The target is a PTS EIIA type-2 domain-containing protein from Schleiferilactobacillus: MRIDVYPTTTIGFRPTLTAVGAYLAARGIVPSASVFCETALAREQLGSTSIGAGLMVPHYMAAGFTPARLVLVPIHADASWAGVDGEPIQLLLITCFDPAMPQPAFRDLLRALADPNNGARLIQTPDAELAAVAAKMMKMEDNNGLN

The starting design is a 94-residue minibinder: MSIEEIFKKLKELEDSGKFLLRYYYDPKENALVVLIFPLFEDEQEEIMGKPIHSLIIKIFPDEIDNDFEIKNSGAKIITEEEAEAISKKLLLEN

A model of the two together, with the target as the first chain:
Amino acid sequence: MRIDVYPTTTIGFRPTLTAVGAYLAARGIVPSASVFCETALAREQLGSTSIGAGLMVPHYMAAGFTPARLVLVPIHADASWAGVDGEPIQLLLITCFDPAMPQPAFRDLLRALADPNNGARLIQTPDAELAAVAAKMMKMEDNNGLN
Amino acid sequence: MSIEEIFKKLKELEDSGKFLLRYYYDPKENALVVLIFPLFEDEQEEIMGKPIHSLIIKIFPDEIDNDFEIKNSGAKIITEEEAEAISKKLLLEN
């Protein structure tokens, strides 16, 4: 599991996905900004990934995508688009994974986010600490240097 | 589908560990609102003939609305414990 934190002042959902896609493409993680953005938007057409309370969980699903990646996107714009409950979106949790593979960490994260206090905690977390707080919600162990 | 049947289905979905359920309450209408989101994309479930890819249900004392939009509705987010208490009260009112 990889965790990125990509804070942004970009305005709008599609422009934000395009910016994240460009960031990932520059690192060889996705084929292009447009492939990333259009793949995520294809999932959105089945039903919004807004889970209320200022959170949205876009999905980039690609065959053979490994390791799985969480891209945390704090929205630092003056105005943001609204989620399904009318609250401005303040944080994206973009899950990038191979849909043929089990994703227990993402299941644990979304299960933790059923408690609105956990989502509020992520939104209030400074950008520098955000990856560590999200990792605890995924019940991840740091295998480097511990075993 | 009765209120009893919908609450039983919601409990089943929650206990499966395969869905996120988020609760809102509208005190003016005494209605429970449930957002249902799949934890993984290969889960295939329905409520009242609607597949669950992101589903919103509004539960009144005497009816269920599955075409509801939370935005601008006056519904406010609540905890799972608050939702459980409200669901029990709605069941007693029927």

The site combines target loops around I51 and D85, strand residues H59, M61 and F97, and helical residues including R43, R107, L110 and R111. The binder covers it mainly with strands and loops, with its L20, L35 and F37 gathered around target I51. All structures and effects on binding are computed estimates that have not been tested experimentally.

## Mutant 1: Y24T and E41D

Binder Y24, on the first strand, lies against target D85 and hydrogen-bonds to it. Binder loop residue E41 meets target R43 through a salt bridge, H59 through a hydrogen bond and M61 through packing. With Y24T and E41D, the binder is predicted to bind far less tightly. No reliable complex emerges, and either shortened side chain could be responsible.

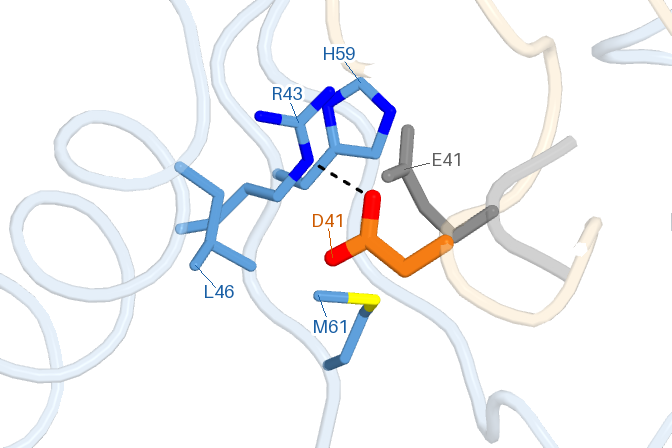
E41D is shown near target R43, H59 and M61, with the old side chain gray, the new one orange and target residues blue. Here and below, any dashes link polar atoms that lie close in one sampled model; the description keeps to bonds found in a majority of the models.

## Mutant 2: F37L, L39I and E41Q

Binder F37, on the second strand, contacts target T49, I51 and H59, while binder loop residue L39 rests against target R107 and L110. Introducing F37L, L39I and E41Q keeps predicted affinity about the same, and they are not retained. L37 touches only target T49 and Q41 loses the salt bridge. I39 keeps leucine's partners and adds a backbone hydrogen bond to target H59, possibly compensating.

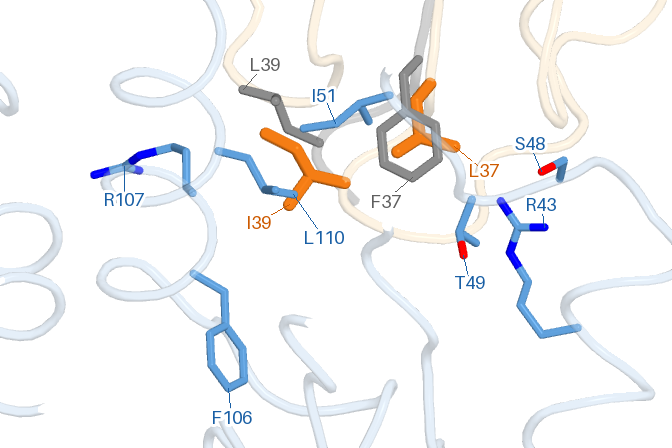
F37L and L39I are shown with target T49, I51, R107 and L110.

## Mutant 3: E41S and D42Y

These substitutions replace the binder's salt-bridging E41 and its loop neighbor D42, which has no stable target contact. The computed consequence is preserved binding, and the starting design stays. S41 still meets target R43 and M61, while Y42 only grazes target P99 and R107, suggesting that the salt bridge is dispensable.

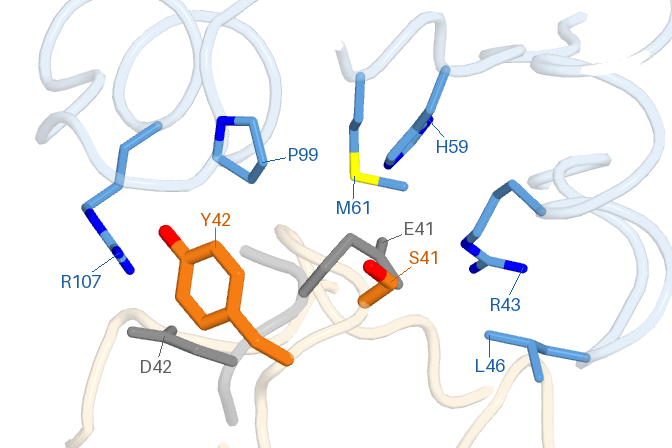
E41S and D42Y are shown with target R43, M61, P99 and R107.

## Mutant 4: Y24T

Y24T alone removes the binder ring that contacts target D85. This substitution is predicted to weaken binding greatly, leaving no dependable bound arrangement. Threonine keeps a hydroxyl but probably lacks the ring's reach and packing surface, which could suffice to explain mutant 1.

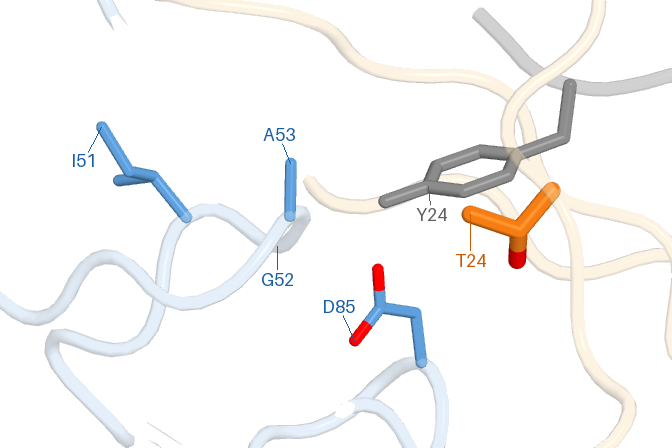
Y24T is shown with target G52 and D85.

## Mutant 5: R22W, F40D and E41D

Binder R22, on the first strand, hydrogen-bonds to the target backbone at I51 and L113. Binder loop residue F40 contacts target F97, Q103 and R107. The variant carrying R22W, F40D and E41D is expected to bind much less tightly than the working design. It cannot be placed reliably; losing arginine's hydrogen bonds or phenylalanine's packing may contribute.

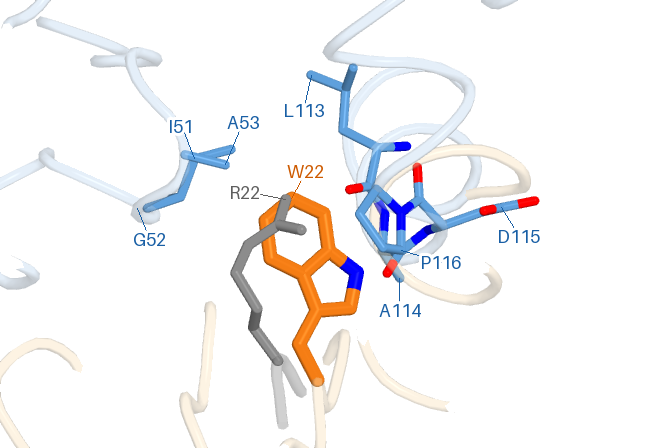
R22W is overlaid on the earlier design's pose near target I51 and L113.

## Mutant 6: E14D and E81K

Binder E14 and E81, on the first and second helices, make no persistent target contact. The E14D and E81K variant is predicted to be affinity-enhancing and becomes the working design. Neither new residue engages the target steadily, although binder F40 gains contact with target F106. Any benefit seems indirect.

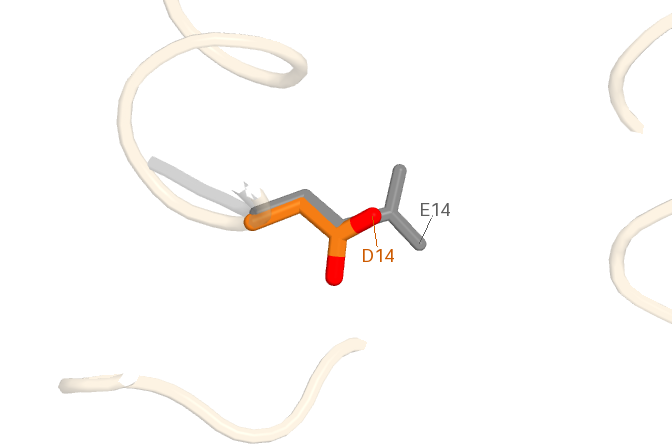
E14D is shown with no target residue close enough to draw.

## Mutant 7: R22E and L39K

R22E reverses the charge of the binder residue that bonds to target I51 and L113, while L39K adds charge beside target R107 and L110. With both, the modeled binder appears to bind far less tightly, and no credible complex forms. Glutamate cannot replace arginine as a hydrogen-bond donor, and the basic target helix may repel lysine, but the effects are not separated.

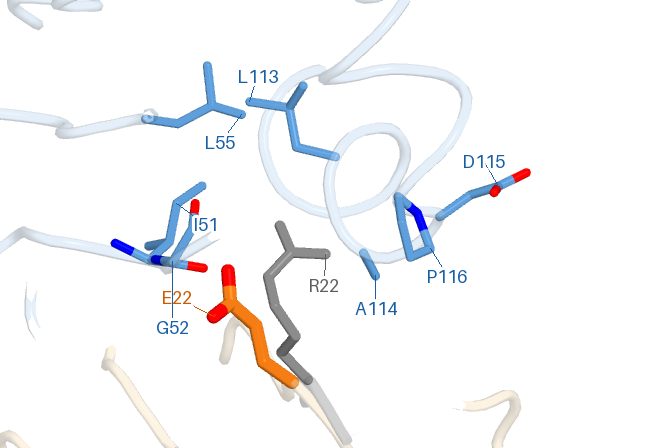
R22E is overlaid on the earlier design's pose near target I51, G52 and L113.

## Mutant 8: L35F, P38A and F40D

On the binder's second strand, L35 contacts target I51 and V84, and P38 brushes target R43. Binder F40 lies against target F97, Q103, F106 and R107. Introducing L35F, P38A and F40D sharply lowers predicted affinity. F35 keeps the same partners, A38 has no stable contact, and D40 trades aromatic packing for a salt bridge with target R107. Binder H53 also loses target L46, while binder E41 regains its hydrogen bond to target H59. The polar gains probably cannot repay the lost packing.

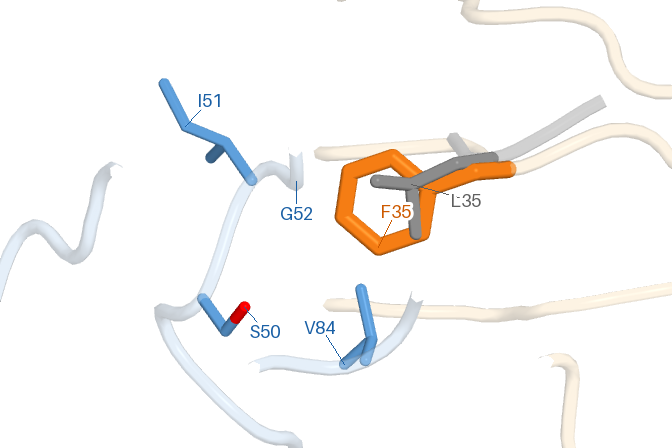
L35F is shown with target I51 and V84.

## Mutant 9: Y24I and E41M

Y24I and E41M place nonpolar side chains where the binder hydrogen-bonds to target D85 and pairs with target R43. This variant is computed to bind far less tightly than the working design, with no trustworthy placement. Given Y24T, the missing ring is a likely cause, though E41M may contribute.

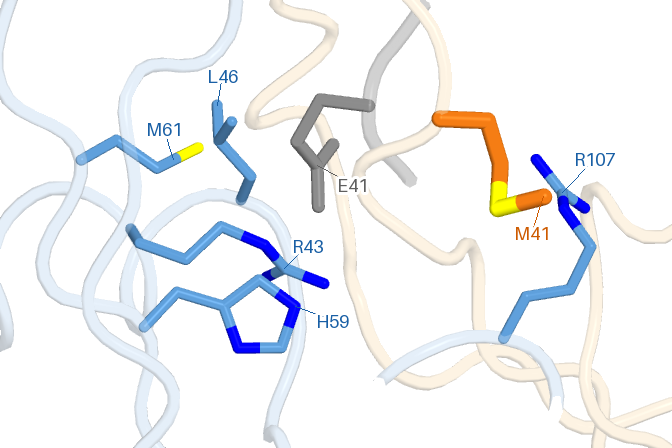
E41M is overlaid on the earlier design's pose near target R43, H59 and M61.

## Mutant 10: Y24W and I70L

The binder's Y24 and loop residue I70 both touch target D85. The Y24W and I70L variant is modeled as affinity-enhancing and is carried forward. W24 lacks the hydrogen bond but spans target G52 and D85, while L70 reaches target V84 as well as D85. Binder R22 gains packing with target I51 and a hydrogen bond to the G52 backbone, and binder I56 meets target V84. Broader coverage of these loops seems to outweigh the contacts that binder L20 and F40 lose with target L113 and F106, respectively.

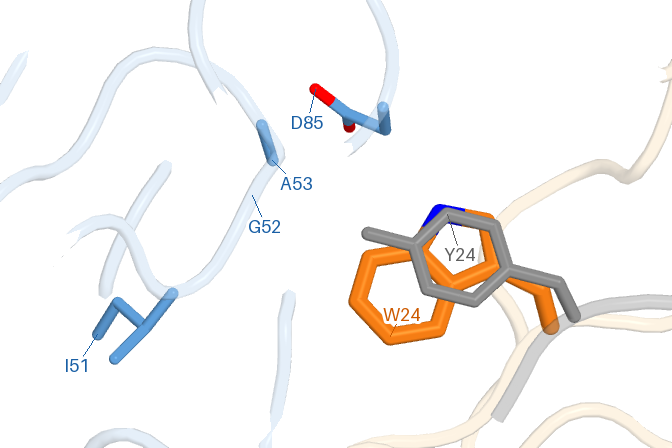
Y24W is shown with target I51, G52 and D85.

## Mutant 11: L90I

Binder L90 sits on the second helix without lasting target contact. L90I in the binder is predicted to strengthen binding and joins the working design. I90 also makes no steady contact, so the interface does not explain the gain.

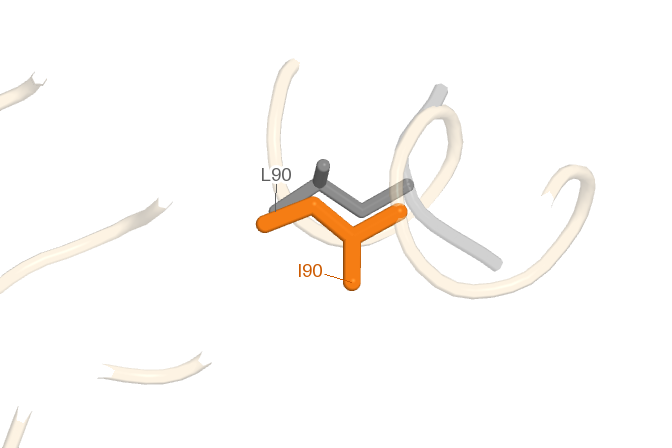
L90I is shown with no target residue in drawing range.

## Mutant 12: L39V

L39V shortens the binder side chain resting on target R107 and L110. The variant is expected to bind much less tightly than the working design and yields no reliable complex. Because the similarly branched isoleucine is tolerated in mutant 2, insufficient reach is a likelier cause than branching.

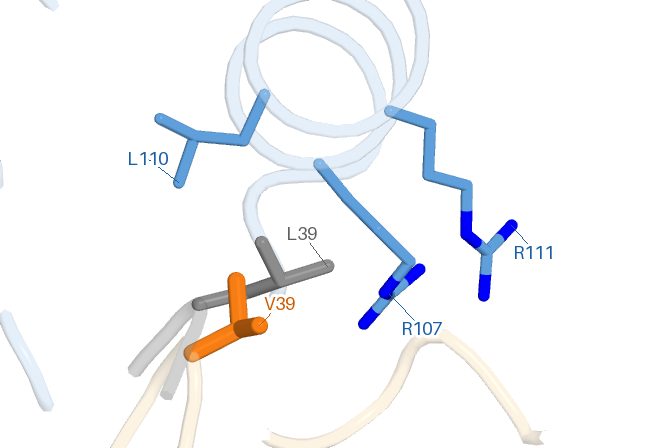
L39V is shown with target R107, L110 and R111.

## Mutant 13: F60K, E69D and L92E

The binder's F60 (third strand), E69 (loop) and L92 (second helix) all lack stable target contacts. The variant with F60K, E69D and L92E is computed to be affinity-enhancing and becomes the working design. None of the new residues engages the target steadily, leaving the improvement unexplained by contacts.

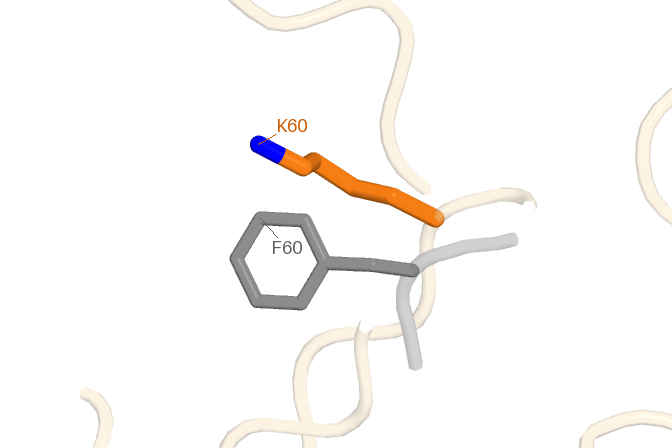
F60K is shown with no target residue near enough to include.

## Mutant 14: W24Y and L70I

Binder W24 and L70 together cover target G52, V84 and D85. With the reversions W24Y and L70I, the binder is predicted to bind less tightly. Y24 recovers its hydrogen bond to target D85, but binder positions 56, 70 and 71 lose target V84, and binder R22 loses its bond to target G52. This supports the value of the W24 and L70 pair without separating them.

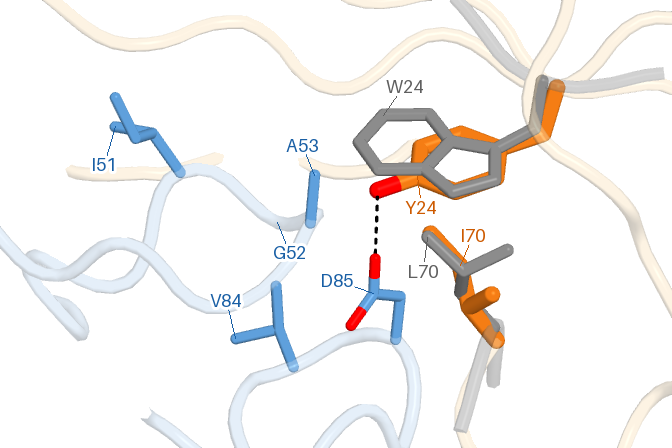
W24Y and L70I are shown with target G52, V84 and D85.

## Mutant 15: F19H and F37Y

Binder F19, on the first strand, skims target R111, while binder F37 contacts target T49, I51, V57 and H59. Introducing F19H and F37Y greatly lowers computed affinity. H19 has no stable contact, and Y37 exchanges target V57 and H59 for L110. Binder L20 and R22 lose packing against target I51, and binder D14 loses a backbone hydrogen bond it has by now formed with target R111. The added hydroxyl may suit this largely nonpolar patch poorly, although F19H could also matter.

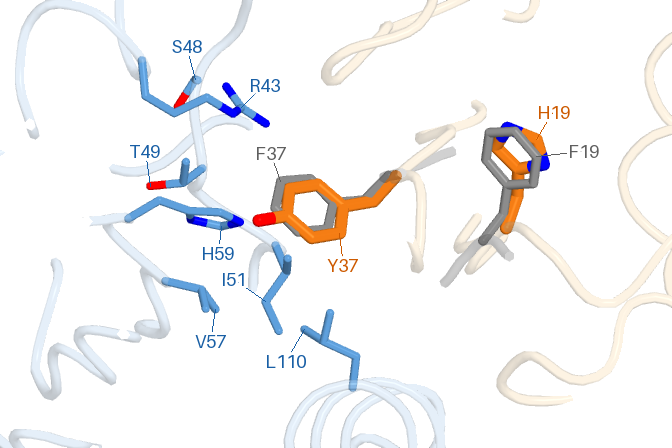
F37Y and F19H are shown with target T49, I51, V57, H59 and L110.

## Mutant 16: W24Y and L39K

Binder W24 contacts target G52 and D85, and binder L39 contacts target R107 and L110. The predicted consequence of W24Y and L39K is greatly weakened binding. Y24 hydrogen-bonds to target D85 but loses G52, while K39 lies against target L110 and the like-charged R111. Binder L20 and R22 again lose packing with target I51. Repulsion plausibly adds to the cost of the smaller ring.

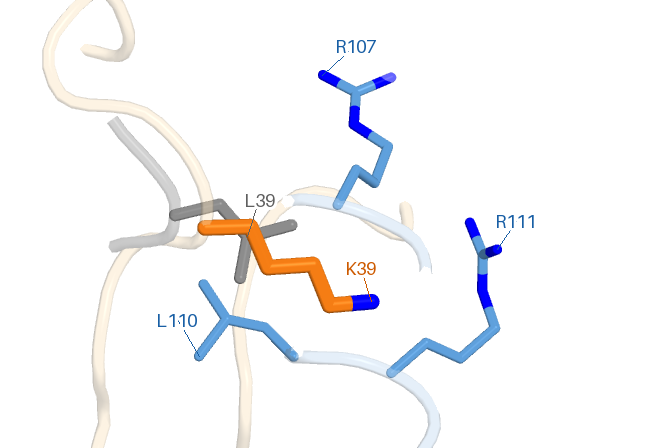
L39K is shown with target R107, L110 and R111.

## Final design and target preferences

The best design carries E14D, Y24W, F60K, E69D, I70L, E81K, L90I and L92E: MSIEEIFKKLKELDDSGKFLLRYWYDPKENALVVLIFPLFEDEQEEIMGKPIHSLIIKIKPDEIDNDFDLKNSGAKIITEKEAEAISKKILEEN

It is predicted to bind far better than the starting design, and its interface is modeled with confidence.

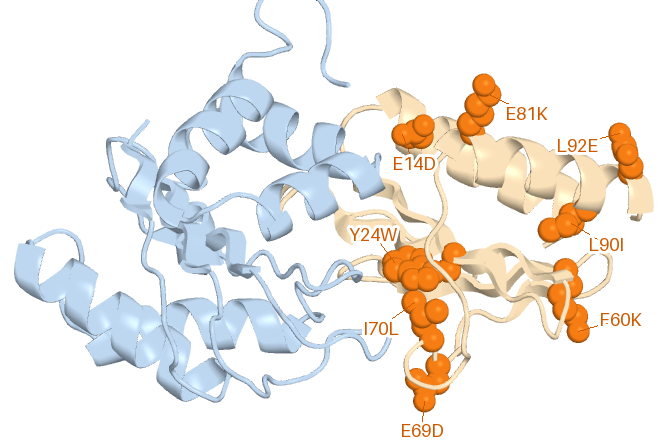
The final complex shows the target in pale blue and the binder in pale orange, with side chains changed from the start as orange spheres.

The predictions favor a large aromatic residue at binder position 24, preferably tryptophan paired with L70, covering target G52, V84 and D85. At binder position 39 they favor a leucine-sized nonpolar side chain against target R107 and L110. Combined substitutions also suggest keeping binder R22 for hydrogen bonds to the target backbone, binder F37 for the patch around target I51 and V57, and binder F40 for packing against target F97.

Binder position 41 appears not to need a charge, and some modeled gains arise away from the interface. The predictions disfavor a small nonaromatic residue at binder position 24 and valine at 39. Less directly, they argue against lysine at 39, tyrosine at 37, aspartate at 40, and tryptophan or glutamate at 22.